The target was the MSP domain of human motile sperm domain-containing protein 2: LLHISPAEELYFGSTESGEKKTLIVLTNVTKNIVAFKVRTTAPEKYRVKPSNSSCDPGASVDIVVSPHGGLTVSAQDRFLIMAAEMEQSSGTGPAELTQFWKEVPRNKVMEHRLRCHTV

The starting binder was an antibody Fv: VH: QVQLQQSGPRLVRPSQTLSLTCAISGDSVDDTDLAWSWIRQSPSRGLEWLGRTFYLSQWHNDYAVSVKSRITVNPDTSRNQFTLQLNSVTPEDTALYYCARTNQDEDVDIGGAFAYWGQGTLVTVSS VL: QSALTQPASVSGSPGQSITISCTGTSSDDLRGAYVNWYQQHPDKAPKVLLYENDKRPSGVSSRFSGSKSGNTASLTISGLQAEDQADYHCSSVTKDGKTVFGGGTKLTVL

The predicted pose of the binder on its target:
């Protein structure tokens, strides 16, 4: 459904401003809109933006993952990307996405896990 | 409409286990967007977060250091509820206990804050 | 010990502005952390007043504003009204992802 970069591990590097963050790039390789969510096993430690959205056919979406202040990145922290194809005529506003996730069968949802690299 | 309805005994003797239940309507306890917490309030310590449970491919728990050796928070998907068990209670565990919900999706309004609370259960630990 | 320090009480007269502080201890540094604020009337559960330091949920008066500088967050209530008499709590998250609250502040409207 999606090409995911990086494929296995997130590296949290400092920006020029000194903030630690990382980027996940999702590319929709299907002909349908793909709904996606990003969740983590440590939800209080990380900001994920966007964390619940859609990706048009052939498009890419950048997801910024950044720490809440003072974050201690652990090799045990995991990120999960959940994705599923939407009907070609579907709207993608917040209400439509909410309804979609309530109705989508679990076996139609792709899951992809990312680990966290520690320095 | 999301509602959290608490139940459980109001009097517990020292050394026993305090058990409370939070029944959920309007949401599912295994919703991957949500996390379910227990919070207590006493005059001496104010509000004190005790722990949470949430589902992400499997169940996860996270507990406050102060109670980690005594606490268990269990989900029950068949009854759509979650419970608190606090072992070996003392009079210092006397408090008003709340269950509460957070949303882990940072794109929703009020993300990360406790926007939904149960009605509260005053538990007295006394001989 | 409370993980975040708030004054135990503050008071003000109708129409005044008041500020309630929330300061991290050395073990609960607020630098770079989000602070949430809750209002609690007697016999009721807390209600979200501000989240992410200074954001207001729908339905919360613009008389409530927030700020954070370094290790201290502040809640400011302008145009004080009798209905603002309540307890106010701050909360944040530790480096290990644990939720912590301040000790609470009782606001009295004179």
């Amino acid at each position: 459904l999606l090409h995911i970069s990086p494929a296995e591990e997130l590296y949290f590097g400092s920006t020029e401003s000194g903030e630690k963050k990382t980027l996940i790039v999702l590319t929709n390789v299907t002909k349908n809109i793909v709904a996606f969510k990003v969740r983590t096993t440590a939800p209080e430690k990380y900001r994920v933006k966007p964390s619940n959205s859609s990706c048009d056919p052939g498009a890419s979406v950048d997801i910024v993952v950044s720490p809440h202040g003072g974050l201690t990145v652990s090799a045990q922290d995991r990120f999960l990307i959940m994705a599923a194809e939407m009907e070609q005529s579907s709207g993608t506003g917040p209400a439509e996405l909410t309804q979609f996730w309530k109705e989508v069968p679990r076996n139609k949802v792709m899951e992809h896990r990312l680990r966290c690299h520690t320095v | 409409q999301v509602q959290l309805q608490q139940s459980g005994p109001r009097l517990v003797r020292p050394s026993q286990t305090l058990s409370l239940t939070c029944a959920i309507s309007g949401d599912s306890v295994d919703d991957t967007d949500l996390a379910w917490s227990w919070i207590r309030q006493s005059p001496s310590r104010g509000l004190e977060w005790l722990g949470r449970t949430f589902y992400l491919s499997q169940w996860h728990n996270d507990y406050a250091v102060s109670v980690k050796s005594r606490i268990t928070v269990n989900p029950d998907t068949s009854r759509n509820q979650f419970t608190l068990q606090l072992n070996s209670v003392t009079p210092e565990d006397t408090a008003l206990y709340y269950c509460a919900r957070t949303n882990q999706d940072e794109d929703v309004d009020i993300g990360g804050a406790f926007a939904y609370w149960g009605q509260g259960t005053l538990v007295t630990v006394s001989s | 010990q409370s993980a975040l320090t708030q004054p135990a009480s503050v008071s003000g007269s109708p129409g005044q502005s008041i500020t309630i502080s929330c300061t991290g201890t050395s073990s609960d540094d607020l630098r770079g952390a989000y602070v949430n604020w809750y209002q609690q009337h007697p016999d009721k559960a807390p209600k979200v007043l501000l989240y992410e330091n200074d954001k207001r949920p729908s339905g919360v008066s613009s008389r409530f504003s927030g700020s954070k500088s370094g290790n201290t967050a502040s809640l400011t209530i302008s145009g004080l009204q009798a209905e603002d008499q309540a307890d106010y709590h701050c909360s944040s998250v530790t480096k290990d992802g644990k939720t912590v609250f301040g000790g609470g502040t009782k606001l009295t409207v004179l």

The site centered on target residues K37 to N52, where basic K37, R39 and R47 flanked T41 and a short helix carrying P43 and E44. The target's H68 to T72 loop lay beside the light chain. Numbering is sequential along each chain. Binder residues are marked heavy or light, and unmarked residues belong to the target. None of these binders was made or tested; structures and outcomes alike were computed.

The first design was heavy A35L + heavy Q104N. The alanine had no stable contact, and the glutamine rested against P43. The pair was flagged as probably tighter than the start and became the running best. The leucine reached P43, while the asparagine touched R39 and P43 and hydrogen-bonded to the T40 backbone. Better coverage of the proline or a better-placed amide could explain the gain.

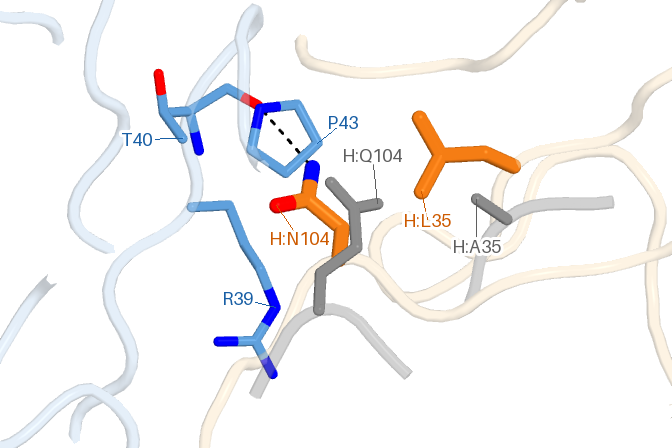
Heavy Q104N + heavy A35L near R39, T40 and P43, with old side chains gray, new ones orange and target residues blue. The close-ups each come from a single predicted structure, whose polar contacts are dashed; the text follows the consensus of the predictions, so the two can differ.

Heavy E106H replaced a glutamate that lay against R47. Binding was predicted to be better, and the mutation was carried forward. The histidine met P43, suggesting that a ring suited this spot better than a flexible acid, despite the nearby arginine.

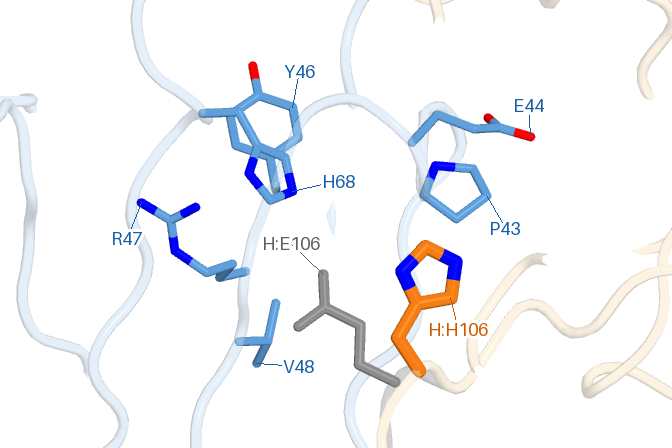
Heavy E106H among P43, Y46, R47 and V48.

Next came heavy N104D + light G97N. The asparagine touched R39, P43 and the T40 backbone, while the glycine grazed E44 and K45. The modelled binder held the target far less firmly, and the pair was dropped. Heavy D104 formed a salt bridge with R39 but lost the T40 bond, and heavy D33 lost its own bridge to R39. Light N97 reached A42 and the E44 backbone. Aspartate lacks the amide's hydrogen-bond donor, which may have contributed.

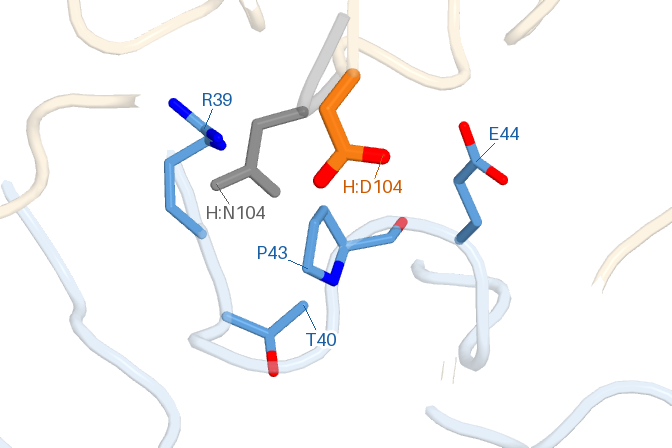
Heavy N104D beside R39, T40, P43 and E44.

Heavy S57E + heavy Q58D + light G97Q changed a serine hydrogen-bonded to E111, a glutamine skimming R113 and the same glycine. The binder's hold was expected to loosen, so the running best stood. Both acids bridged to R78, heavy E57 also bridged to R113, and light Q97 met K45. Heavy N104, however, let go of R39 and T40, so the new charge pairs may have come at the center's expense.

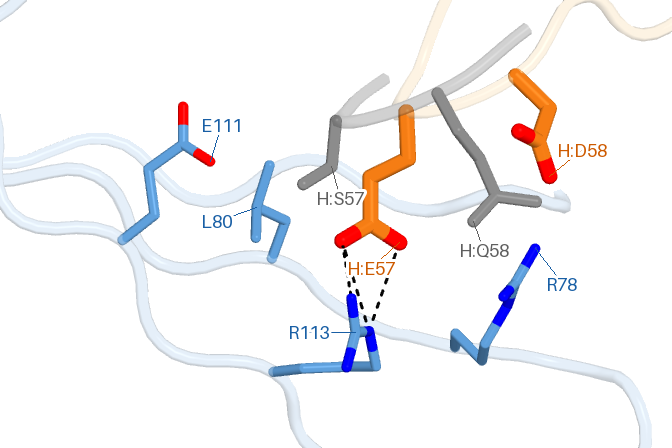
Heavy S57E + heavy Q58D with R78, L80, E111 and R113.

In light Y34N + light V93K + light K95L, the old tyrosine touched H68, the valine touched E44 and L71, and the lysine shared a backbone hydrogen bond with T72. The computed interaction weakened greatly, and none was kept. Light K93 bridged to E44, but light N34 made no lasting contact, and the light L95 backbone bonded to K45 instead. Releasing the target loop probably outweighed the added bridge.

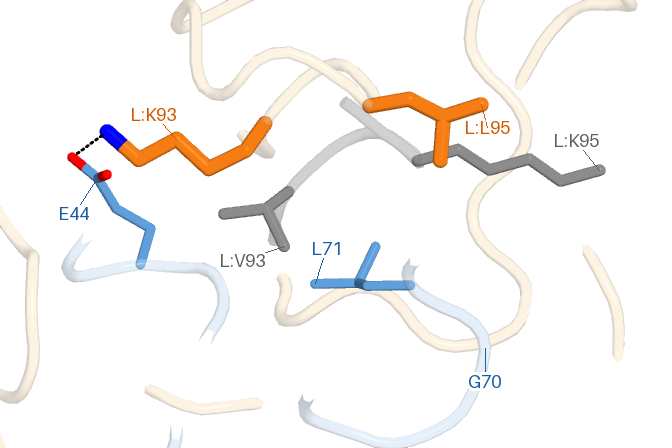
Light K95L + light V93K near E44, G70 and L71.

Heavy N104D + heavy D107Q altered the asparagine bonded to T40 and an aspartate that engaged K49 and S51. This design was flagged as probably looser than the running best and set aside. Heavy D104 again traded the T40 bond for a bridge to R39, and this time heavy D105 lost its bridge there. Heavy Q107 merely leaned on P50. The acids may have been competing for one arginine.

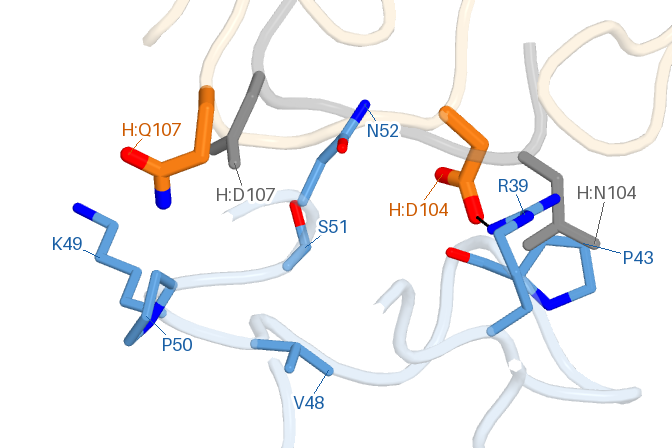
Heavy N104D + heavy D107Q with R39, P43, K49, P50 and S51.

Heavy S57N + light K95Y revisited the partners of E111 and the T72 backbone. Predicted binding was much poorer, and both were discarded. The asparagine bonded to R113, and the tyrosine lay on G70 without the T72 bond. Heavy N104 lost T40 and P43, suggesting that changes at the edges had disturbed the center.

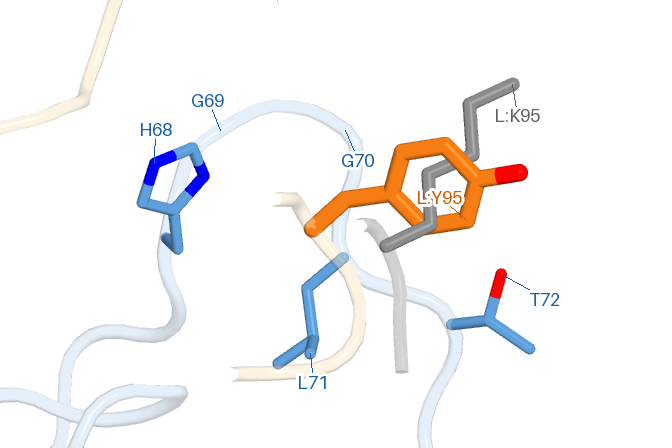
Light K95Y beside the target loop from H68 to T72.

Light T94W enlarged a threonine that only brushed L71. The modelled binder held the target about as firmly, and threonine stayed. Tryptophan also just brushed L71, so its bulk apparently found little to engage.

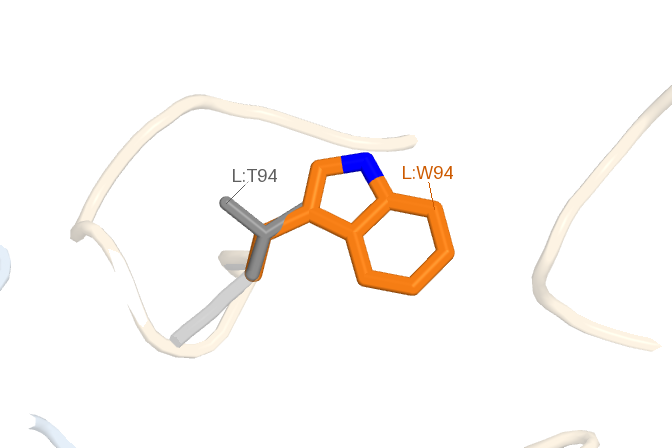
Light T94W, with no target residue close enough to draw.

Light V93Y replaced the valine touching E44 and L71. The hold was predicted to tighten, making this the running best. Tyrosine kept E44 but not L71. Its broad ring may have covered the glutamate's side chain better, though the contacts alone did not explain the gain.

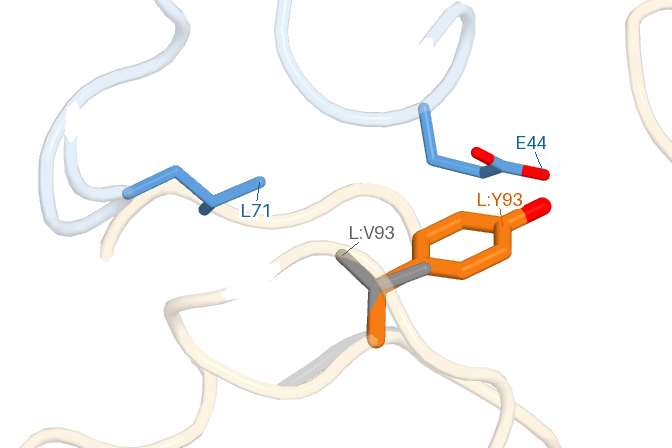
Light V93Y next to E44 and L71.

Heavy H60Q + heavy I110S + heavy G112N changed a histidine resting on T41 and two residues without stable contacts. The computed interaction strengthened, and all three were carried forward. Glutamine kept T41, serine stayed clear of the target, and asparagine grazed P43 and E44. Elsewhere, heavy H106 gained R47 and a hydrogen bond to the V48 backbone, and light E52 bridged to R47. The benefit may have been indirect, through a reshaped heavy CDR3 loop, and no single mutation could be credited.

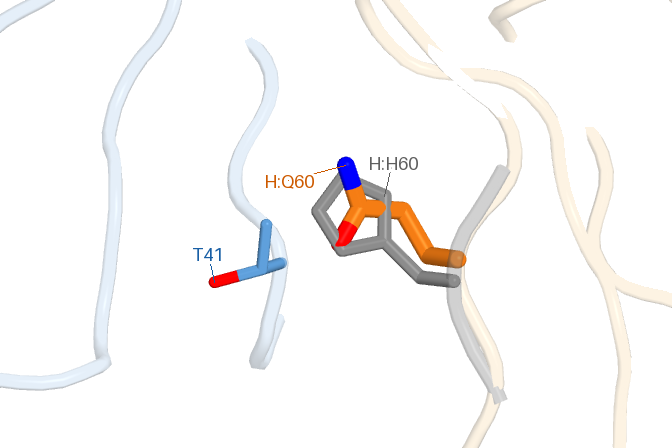
Heavy H60Q beside T41.

Light T94V returned to the threonine at the fringe of L71. It was flagged as probably indistinguishable from the running best and was not kept. Valine made the same glancing contact, suggesting that the threonine hydroxyl mattered little.

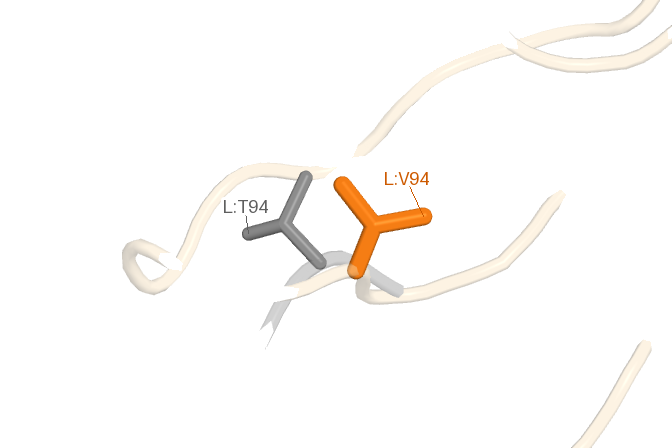
Light T94V, with no target residue within drawing range.

Heavy H106P replaced the histidine that now engaged R47 and the V48 backbone. Binding was expected to be poorer, so histidine remained. Proline touched S51 instead, and light Y34 lost its hydrogen bond to R47. Proline cannot donate a hydrogen bond and restricts the backbone, either of which could have hurt.

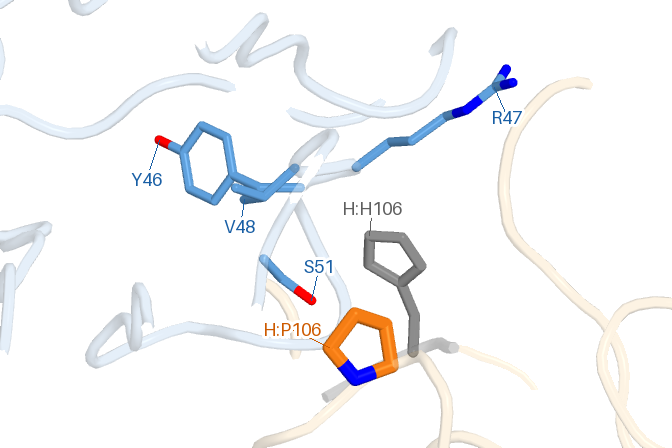
Heavy H106P among Y46, R47, V48 and S51.

Heavy N104Q + heavy H106P + light Y93V changed residues contacting R39, T40 and P43; R47 and V48; and E44, respectively. In the prediction the binder held the target less firmly, and the running best stood. Glutamine and valine preserved their positions' contacts, while proline again shifted to S51. Proline had been unfavorable alone, so this result said little about the other two.

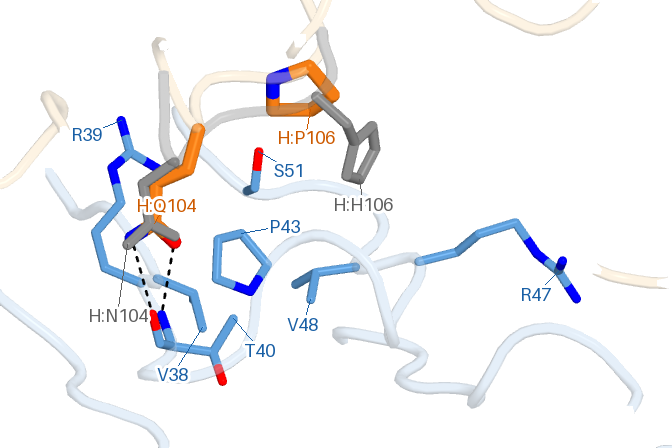
Heavy N104Q + heavy H106P with R39, T40, P43, R47, V48 and S51.

Light G32N added a side chain where glycine had skimmed H68 and G69. The predicted hold stayed about the same, and glycine was retained. Asparagine settled against G69, a contact that evidently added little.

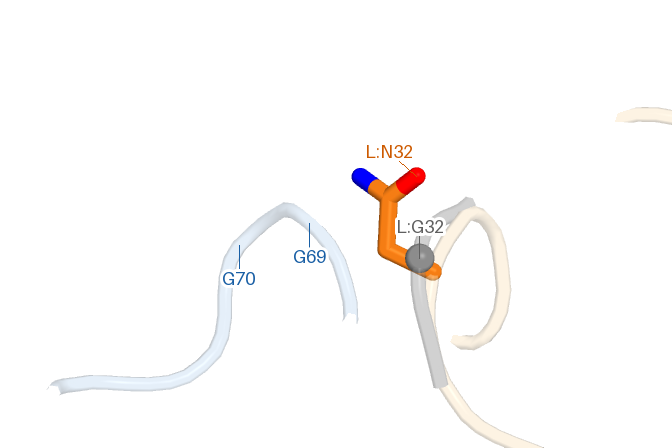
Light G32N near G69 and G70.

Heavy N104H exchanged the asparagine that touched R39 and P43 and bonded to the T40 backbone. The modelled interaction weakened, and asparagine stayed. Histidine preserved those contacts, but heavy H106 moved from R47 and V48 to the P43 and Y46 backbones, and heavy D105 lost its bond to S51. The larger ring probably displaced its neighbors.

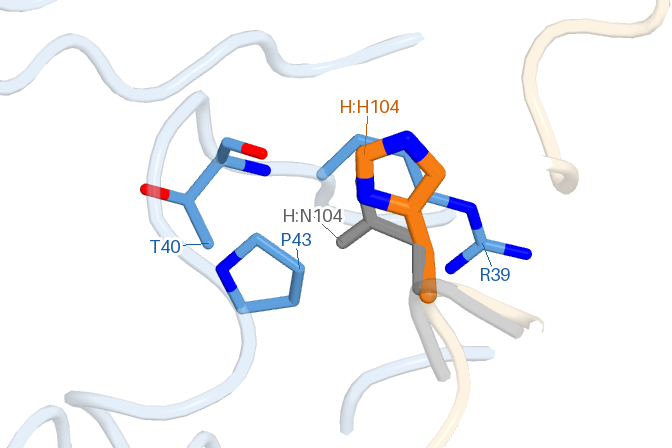
Heavy N104H beside R39, T40 and P43.

The best design overall carried heavy A35L + H60Q + Q104N + E106H + I110S + G112N and light V93Y. It was predicted to bind far better than the start, with a confidently modelled interface.

Its sequence was: VH: QVQLQQSGPRLVRPSQTLSLTCAISGDSVDDTDLLWSWIRQSPSRGLEWLGRTFYLSQWQNDYAVSVKSRITVNPDTSRNQFTLQLNSVTPEDTALYYCARTNNDHDVDSGNAFAYWGQGTLVTVSS VL: QSALTQPASVSGSPGQSITISCTGTSSDDLRGAYVNWYQQHPDKAPKVLLYENDKRPSGVSSRFSGSKSGNTASLTISGLQAEDQADYHCSSYTKDGKTVFGGGTKLTVL

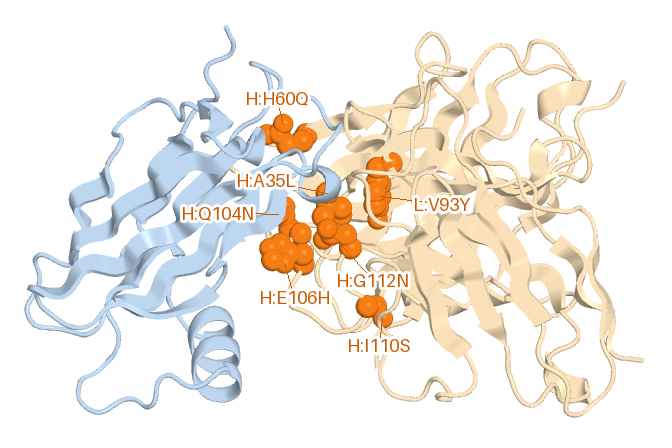
The final complex, with the target pale blue, the binder pale orange and side chains that differ from the start as orange spheres.

The predictions favored a close fit along target R39 to V48. At heavy 104 they preferred a compact, neutral amide able to bond to the T40 backbone, introduced together with a leucine at heavy 35 against P43. At heavy 106 they preferred histidine, which finally lay against R47 and bonded to V48, and at light 93 a tyrosine against E44. Around this center, heavy F54, L56 and Q60 covered T41, and complementary charges paired heavy D33 with K37 and R39, heavy R52 with E44, and light E52 with R47. The light Y34 ring and light K95 backbone held the target loop, while light 94 and light 32 tolerated the substitutions tried without benefit.

The predictions disfavored proline at heavy 106 and histidine at heavy 104. Aspartate at heavy 104 and replacements of heavy S57, light Y34 or light K95 also fared poorly, though only tried in combinations. New salt bridges did not improve predicted binding in designs that gave up hydrogen bonds to the target's backbone.